Scientist: The binder covers a largely hydrophobic face of a cyclase family protein from environmental samples, made of strands with helices and loops alongside.

The target sequence is MDAPYHFLEKGAKIHEISLKKLVSEAVLIKSKKKNNESVTKIDIQKFEKKHGKIASFSSVIFLTGWQRNLQKDYYFTKNPGLSVSAAKYLASKKISLVGIDSPSIDLGTDSKFSVHQIFAKKGMLIVENLANLEKIKSSKFHLVVLPLKLKNTTGSPVRAIAFVE

The starting design, a 78-residue minibinder, is MKFIDLNPDLLSKEELGEAILLALAEVAISSQKKSISDEELKKEAEKKVKKFRKENKVDLKKFTIKEVKKFIKFLLEN

This is the structural model for those sequences.
Amino acid sequence: MDAPYHFLEKGAKIHEISLKKLVSEAVLIKSKKKNNESVTKIDIQKFEKKHGKIASFSSVIFLTGWQRNLQKDYYFTKNPGLSVSAAKYLASKKISLVGIDSPSIDLGTDSKFSVHQIFAKKGMLIVENLANLEKIKSSKFHLVVLPLKLKNTTGSPVRAIAFVE
Amino acid sequence: MKFIDLNPDLLSKEELGEAILLALAEVAISSQKKSISDEELKKEAEKKVKKFRKENKVDLKKFTIKEVKKFIKFLLEN
């Protein structure tokens, strides 16, 4: 799995990311998933019916509950991810960042990294391996994503912080 | 009005608040200066954070999104 900026840019380009992309309004979509299950376009549309449409240039964070399987040998190979239709839907809404509490935004079974490629073409950021999403009690919050170290190497870890009200 | 660390680590909330300010400053300085060493970048970021905290009486224990947005504005203007 790649760091959020790996598919789009080398680590030496981290300084070109605007401050506006690091701080965003975000929504939390809770959709518990089992092995090899997709987050679907319907899952997203159900969220929008209940909580309102997702704004352009916002961040969308998925809580799948996958981290309950952290000790399993299939944690990195059978993880949930977005379906292609879900990814295209988010791309059509001009979402800035998509985050997930699993090792990849793609299904563990997707060897082509289909969702990564869709988001890369639209310049969308990806954050994976998020934790503590259960502590966010509302469907909306403010997301801050920060580089931990700025080095001239491939990829760098990021720190994601939720500000809740 | 609180924040939640979405990556597991052991930083206190005060340490995390400082890390947030420092990281934002480093990104801003890097976007404004194409050629700066890591050591100079950290020193410049520390200076900006210290100035902002002093002038705005920032309490890292009660750090909110409003203060983050205010700091971003400060960074873009300076």

Colleague: Every structure and outcome here is computed, and none is measured. The binder pairs a short strand with the target's backbone and lays its first and third helices over the neighboring side chains. Each candidate is compared with the parent, the best design so far.

Scientist: Does the candidate with L16E, A28S and L75Y bind more tightly than the parent?

Colleague: No, predicted binding is weaker, and no reliable pose emerges. In the parent's first helix, Leu16 rests on target Ile161 and Ala28 on target Leu19, which Leu75 in the third helix only grazes. Adding charge and polarity to these greasy contacts could be costly, but no single mutation can be blamed.

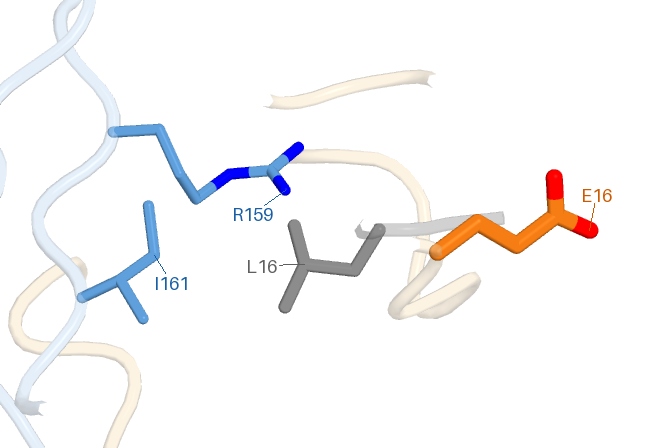
L16E, laid onto the parent's pose near target Arg159 and Ile161, with the old side chain gray, the new one orange and target residues blue. Throughout, dashed lines are the polar contacts of just the one model drawn; the text follows the consensus of the predictions, so the two can differ.

Scientist: Should I prioritize I65V?

Colleague: No, predicted binding falls. Binder Ile65, in the third helix, packs against target His142 and Phe163. Valine is one carbon shorter and may fill that space less well, though its placement is uncertain.

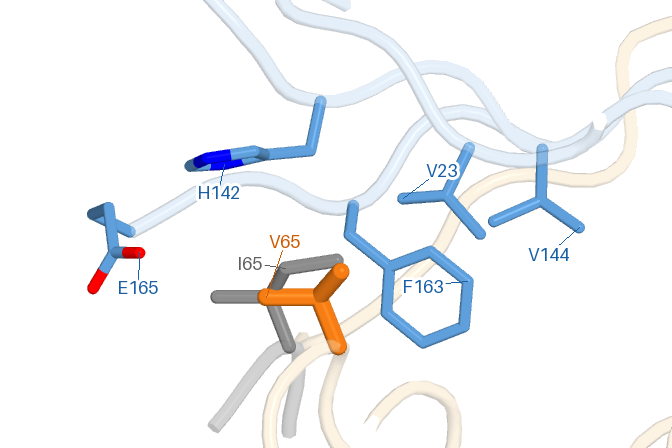
I65V beside target His142 and Phe163.

Scientist: Do F3E, L24I and A28M together improve binding, or are they a liability?

Colleague: They're a predicted liability, leaving no dependable pose. Phe3, on the binder's strand, covers target Ile161 and Phe163, while first-helix Leu24 and Ala28 meet target Leu146 and Leu19, respectively. Glutamate seems ill suited to a hydrophobic patch, but its effect isn't isolated.

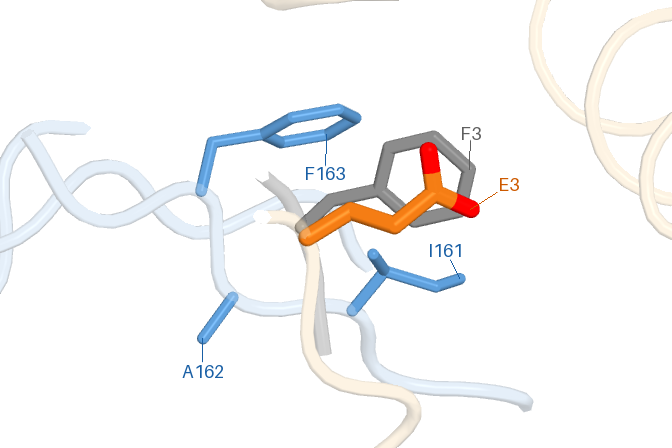
F3E beside target Ile161, Ala162 and Phe163.

Scientist: Do L24N, I65L and L76V render the binder less effective?

Colleague: Yes, it's expected to be less effective, and the docking is unresolved. Asparagine makes the contact with target Leu146 polar, leucine reshapes the one with target His142 and Phe163, and valine shortens third-helix Leu76, which touched target Leu19. Any of them could matter.

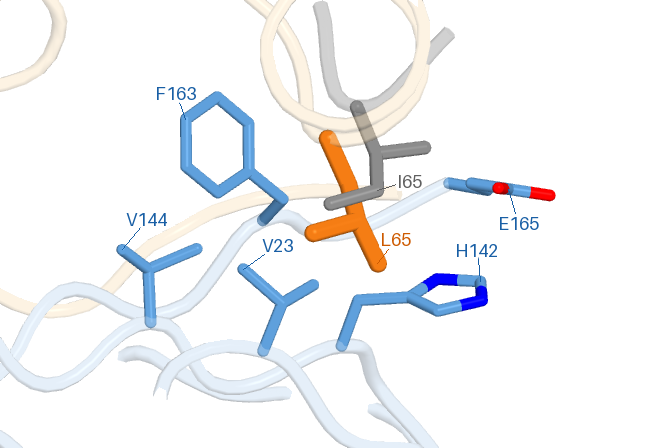
I65L, laid onto the parent's pose near target His142 and Phe163.

Scientist: Would a candidate with L16F, V27M and S30Y bind better or worse?

Colleague: Worse, by prediction. All three enlarge first-helix residues: Leu16 on target Ile161, Val27 against target Leu19, Leu22 and Pro147, and Ser30 at the edge of target His15. Crowding is plausible, but there's no trustworthy pose to show it.

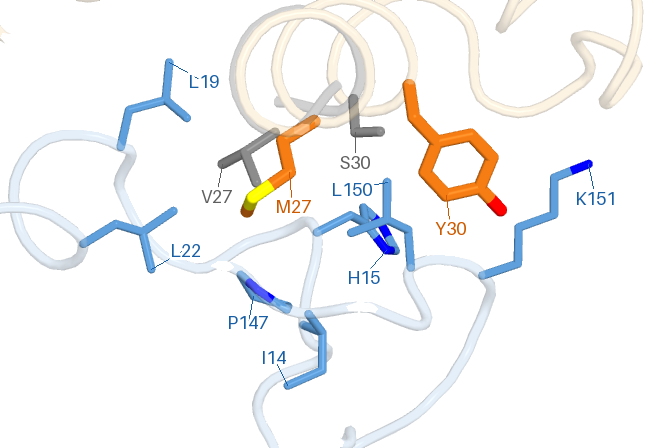
V27M and S30Y near target His15, Leu19, Leu22 and Pro147.

Scientist: Does L16F alone lose affinity?

Colleague: Yes, predicted affinity is lost, again without a settled pose. A rigid ring may fit against target Ile161 less well than leucine does. That could explain the previous candidate, though it doesn't clear the other two mutations.

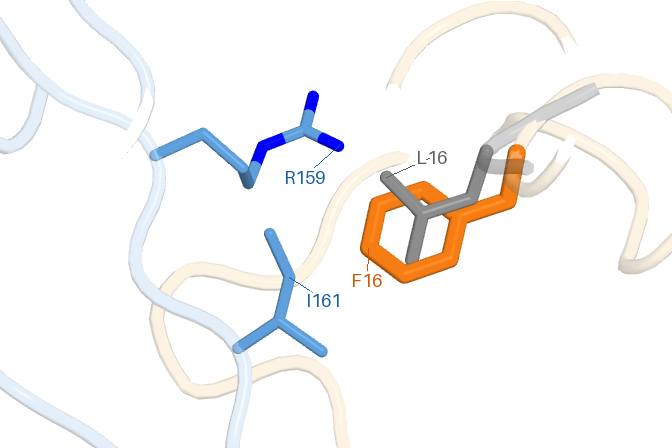
L16F beside target Arg159 and Ile161.

Scientist: Does I65H bind more tightly than the parent?

Colleague: No, modelled binding is weaker and the arrangement unclear. A polar ring replaces the isoleucine against target His142 and Phe163. Since valine also falls short, I infer that both shape and hydrophobicity matter here.

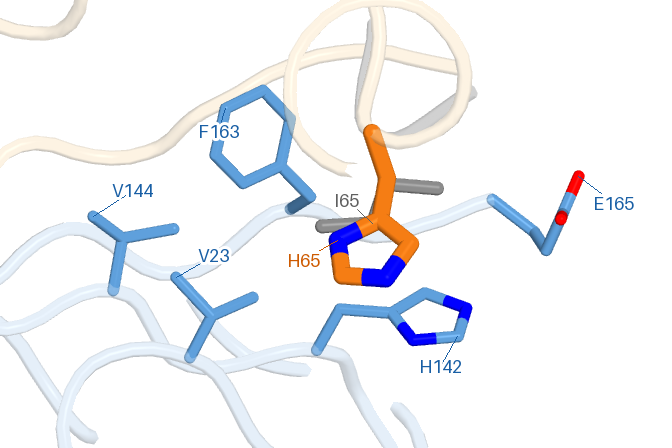
I65H beside target His142 and Phe163.

Scientist: Is K2H worth prioritizing?

Colleague: Yes, predicted binding rises, so this becomes the parent. On the binder's strand, lysine and histidine make the same backbone hydrogen bond with target Val164, so the contacts don't explain the gain.

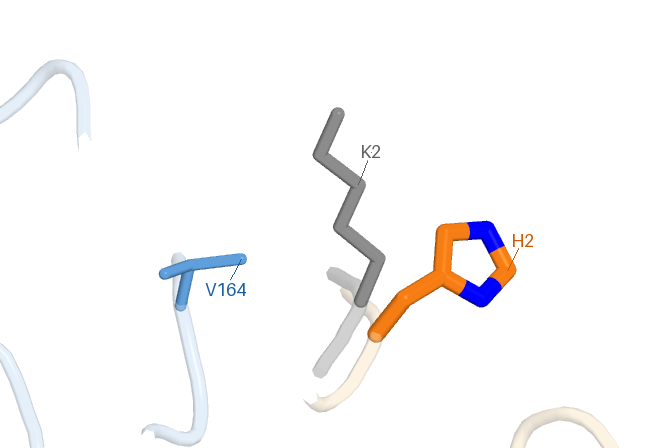
K2H beside target Val164.

Scientist: Is A23T an improvement or a liability?

Colleague: It improves computed binding and is carried forward. Ala23, in the binder's first helix, touches target Leu146. Threonine keeps that contact and also reaches target Pro147, probably filling a small gap.

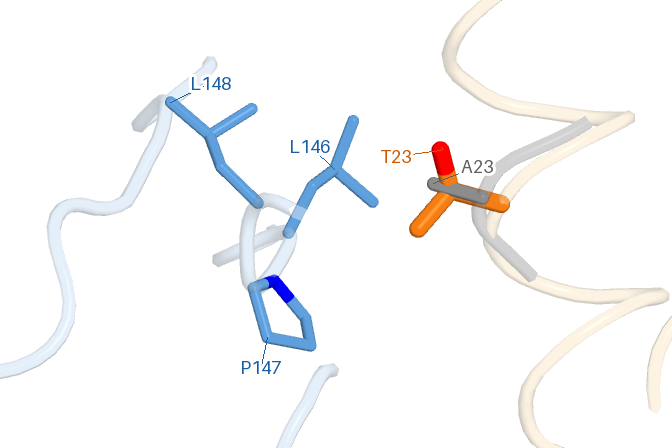
A23T beside target Leu146, Pro147 and Leu148.

Scientist: Does S30L make the binder less effective?

Colleague: Yes, far less effective in the prediction. Binder Ser30 now rests on target His15, and leucine adds target Leu150 and Lys151. Elsewhere, binder Asn7 hydrogen-bonds to the backbone of target Val158, binder Val27 reaches target Leu150, and binder Asp38 forms a salt bridge with target Lys151. These gains leave the drop unexplained.

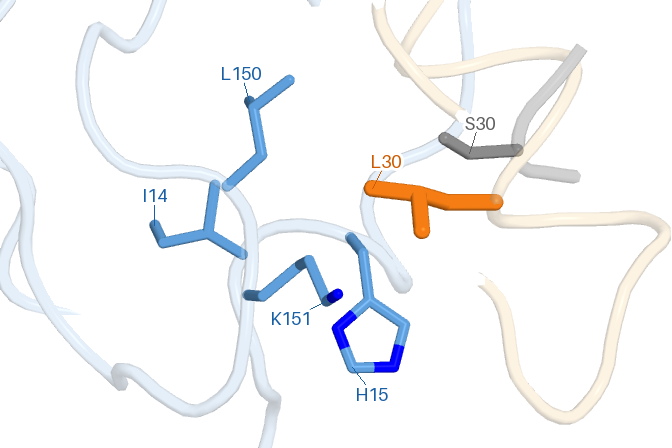
S30L near target His15, Leu150 and Lys151.

Scientist: If I order T23F, should I expect better or worse binding?

Colleague: Expect much worse binding, with no credible pose. Threonine fits against target Leu146 and Pro147, where phenylalanine is probably too bulky. The site seems to allow a little more than alanine, but not a large ring.

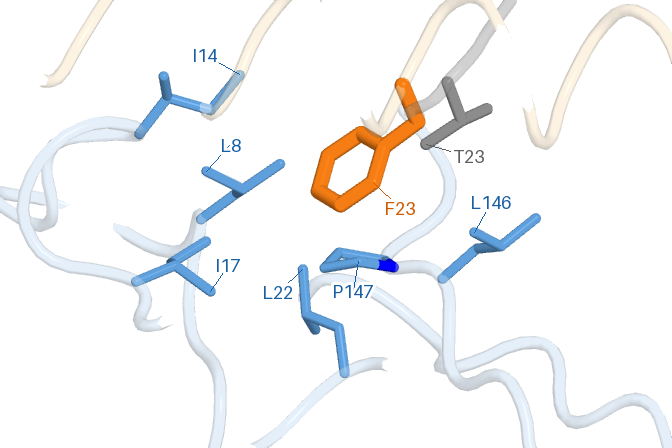
T23F near target Leu22, Leu146 and Pro147.

Scientist: Does E26D lose affinity?

Colleague: Yes, the predicted loss is large. Neither side chain at this first-helix position holds a steady target contact, while binder Met1 gains target Glu165 and binder Asn7 bonds to the backbone of target Val158. Aspartate generally suits helices less well than glutamate, but the contacts offer no explanation.

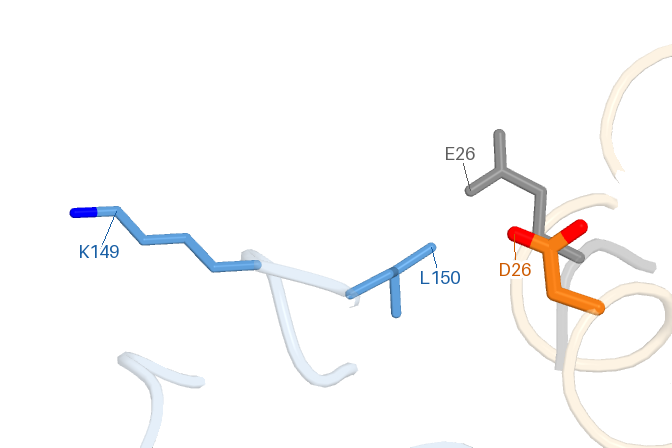
E26D near target Lys149 and Leu150.

Scientist: Does the candidate with D5A, A19L and E26R bind more tightly?

Colleague: No, predicted binding is essentially unchanged, and the parent stays. On the binder's strand, Ala5 keeps the backbone hydrogen bond to target Asn132 but loses aspartate's salt bridge with target Arg159. In the first helix, Ala19 only skims target Leu146, whereas leucine there leans on Arg159, and Arg26 brushes target Pro147, Leu148 and Leu150. Binder Val27 and Val68 also gain packing, so gains and losses may cancel.

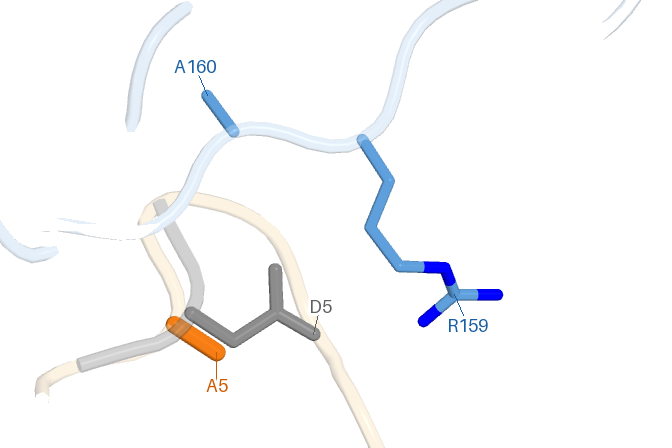
D5A beside target Arg159 and Ala160.

Scientist: Should A28M be a priority?

Colleague: No, modelled binding falls. Methionine touches target Leu19 as alanine does, but binder Val27 and Leu76 lose that residue, and binder Ile20 loses target Phe163. The longer side chain may prop the helices away from the surface.

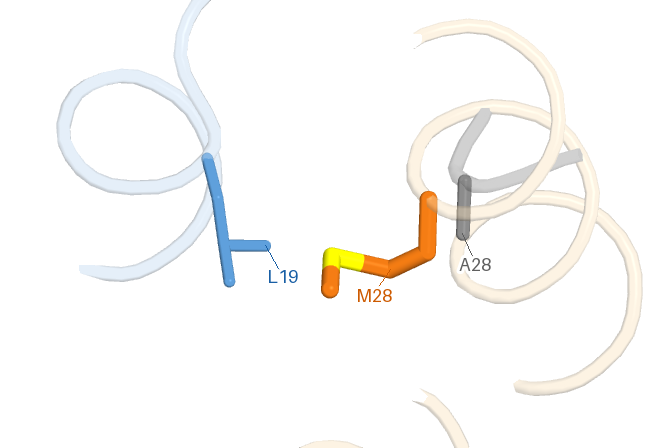
A28M beside target Leu19.

Scientist: Do F3M, S30L and K34P together help or hurt?

Colleague: They improve predicted binding, and all three are kept. Binder Met3 covers target Ile161 and Phe163 as phenylalanine did, and Leu30 again extends from target His15 to Leu150 and Lys151. In a binder loop, Pro34 grazes target His15, where lysine had no lasting contact. Binder Leu6 gains target Leu130, and binder Asn7 and Asp9 gain hydrogen bonds with target Val158 and Arg159, although binder Ile72 loses target Leu19. S30L alone fares far worse, so its effect apparently depends on one or both companions.

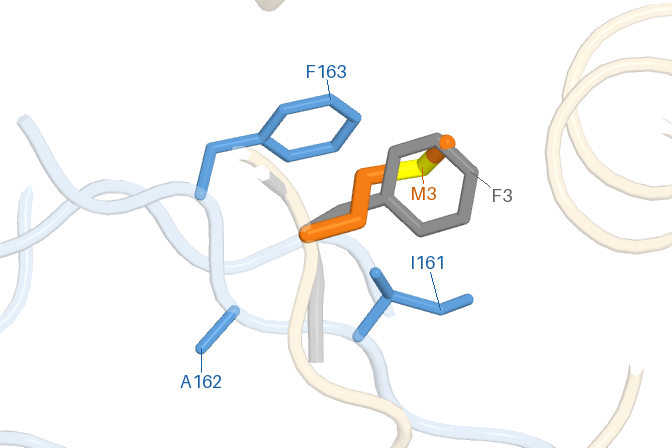
F3M beside target Ile161, Ala162 and Phe163.

Scientist: Does P8S render the binder less effective?

Colleague: No, it's predicted to be more effective and joins the parent. Pro8, in the loop after the binder's strand, sits against target Ala131, which serine hardly reaches. Farther away, binder Asp38 gains packing on target Lys151. A more flexible loop may let the binder settle, but that is an inference.

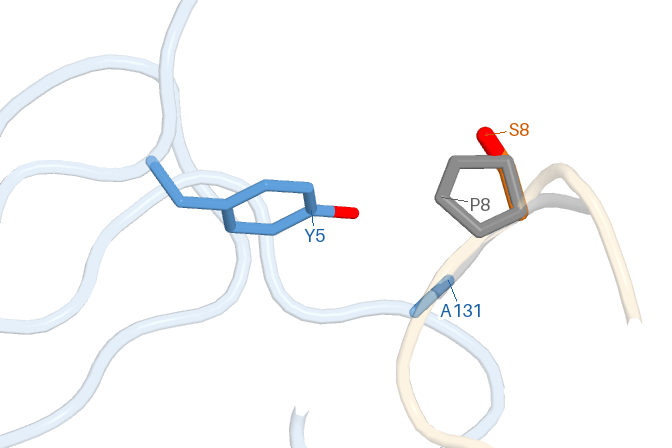
P8S near target Tyr5 and Ala131.

Scientist: Would D5V bind better or worse?

Colleague: Much worse, according to the prediction. Valine keeps the backbone bond to target Asn132 but loses both packing and the salt bridge with target Arg159. Binder Asp9 gains packing on that arginine, while binder Asn7 loses it and binder Leu6 loses target Leu130. The earlier D5A candidate holds level without the bridge, so either its companions compensate or valine's branching carries a cost of its own.

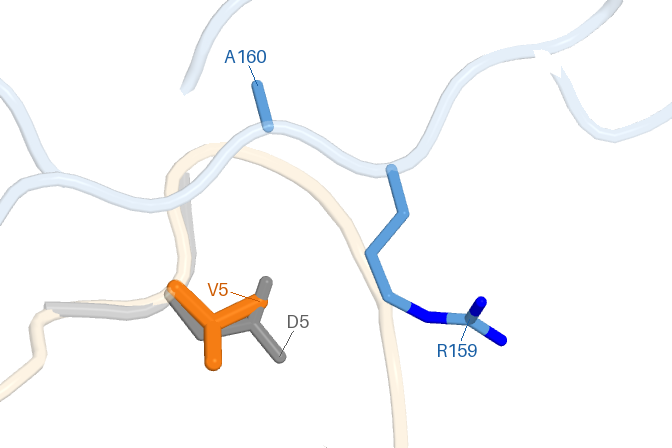
D5V beside target Arg159 and Ala160.

Scientist: Does K69Y lose affinity?

Colleague: No, predicted affinity is about the same, and the parent is unchanged. Lys69, in the binder's third helix, forms a salt bridge with target Glu25, while tyrosine packs against target Val23 instead. The exchange appears roughly even.

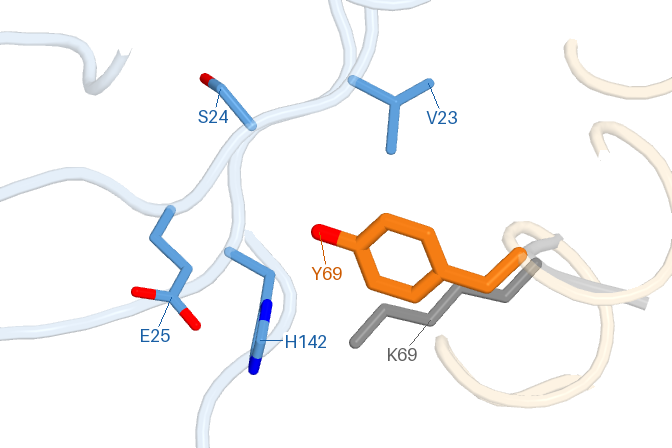
K69Y near target Val23, Glu25 and His142.

Scientist: Which design is best overall?

Colleague: The one carrying K2H, F3M, P8S, A23T, S30L and K34P. It's predicted to bind far better than the start, with a confidently modelled interface.

Its sequence is MHMIDLNSDLLSKEELGEAILLTLAEVAILSQKPSISDEELKKEAEKKVKKFRKENKVDLKKFTIKEVKKFIKFLLEN

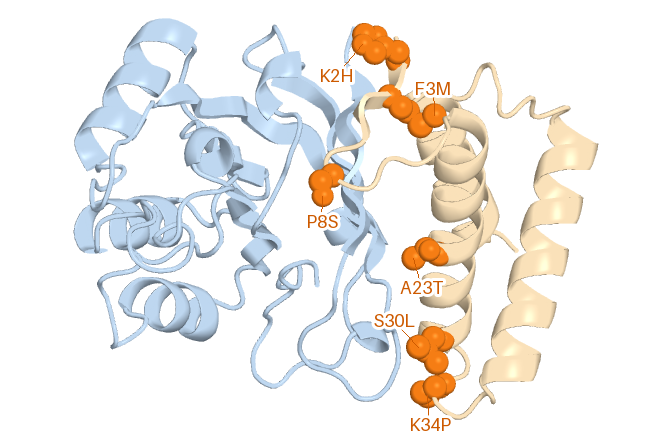
The final complex, with the target pale blue, the binder pale orange and side chains that differ from the start as orange spheres.

Scientist: So what does this target want from a binder?

Colleague: The predictions favor backbone pairing backed by well-fitted hydrophobic side chains. Binder His2, Ile4 and Leu6 hydrogen-bond with target Val164, Ala162, Ala160 and Ala131. Binder Met3, Leu16, Ile20 and Ile65 cover the patch around target Ile161 and Phe163, and binder Leu24, Val27 and Ile72 cover the one around target Leu19. At the edges, binder Asp5 and Asp9 pair with target Arg159, and binder Asp38 with target Lys151.

Within the binder, they favor histidine at 2, serine at 8, leucine at 16, threonine at 23, glutamate over aspartate at 26, small alanine at 28 and isoleucine at 65. Position 69 accepts lysine or tyrosine. They disfavor phenylalanine at 16 or 23, methionine at 28, valine at 5, and valine or histidine at 65. Leucine at 30 is favored only in company with Met3 and Pro34, a reminder that extra contacts alone don't ensure better predicted binding.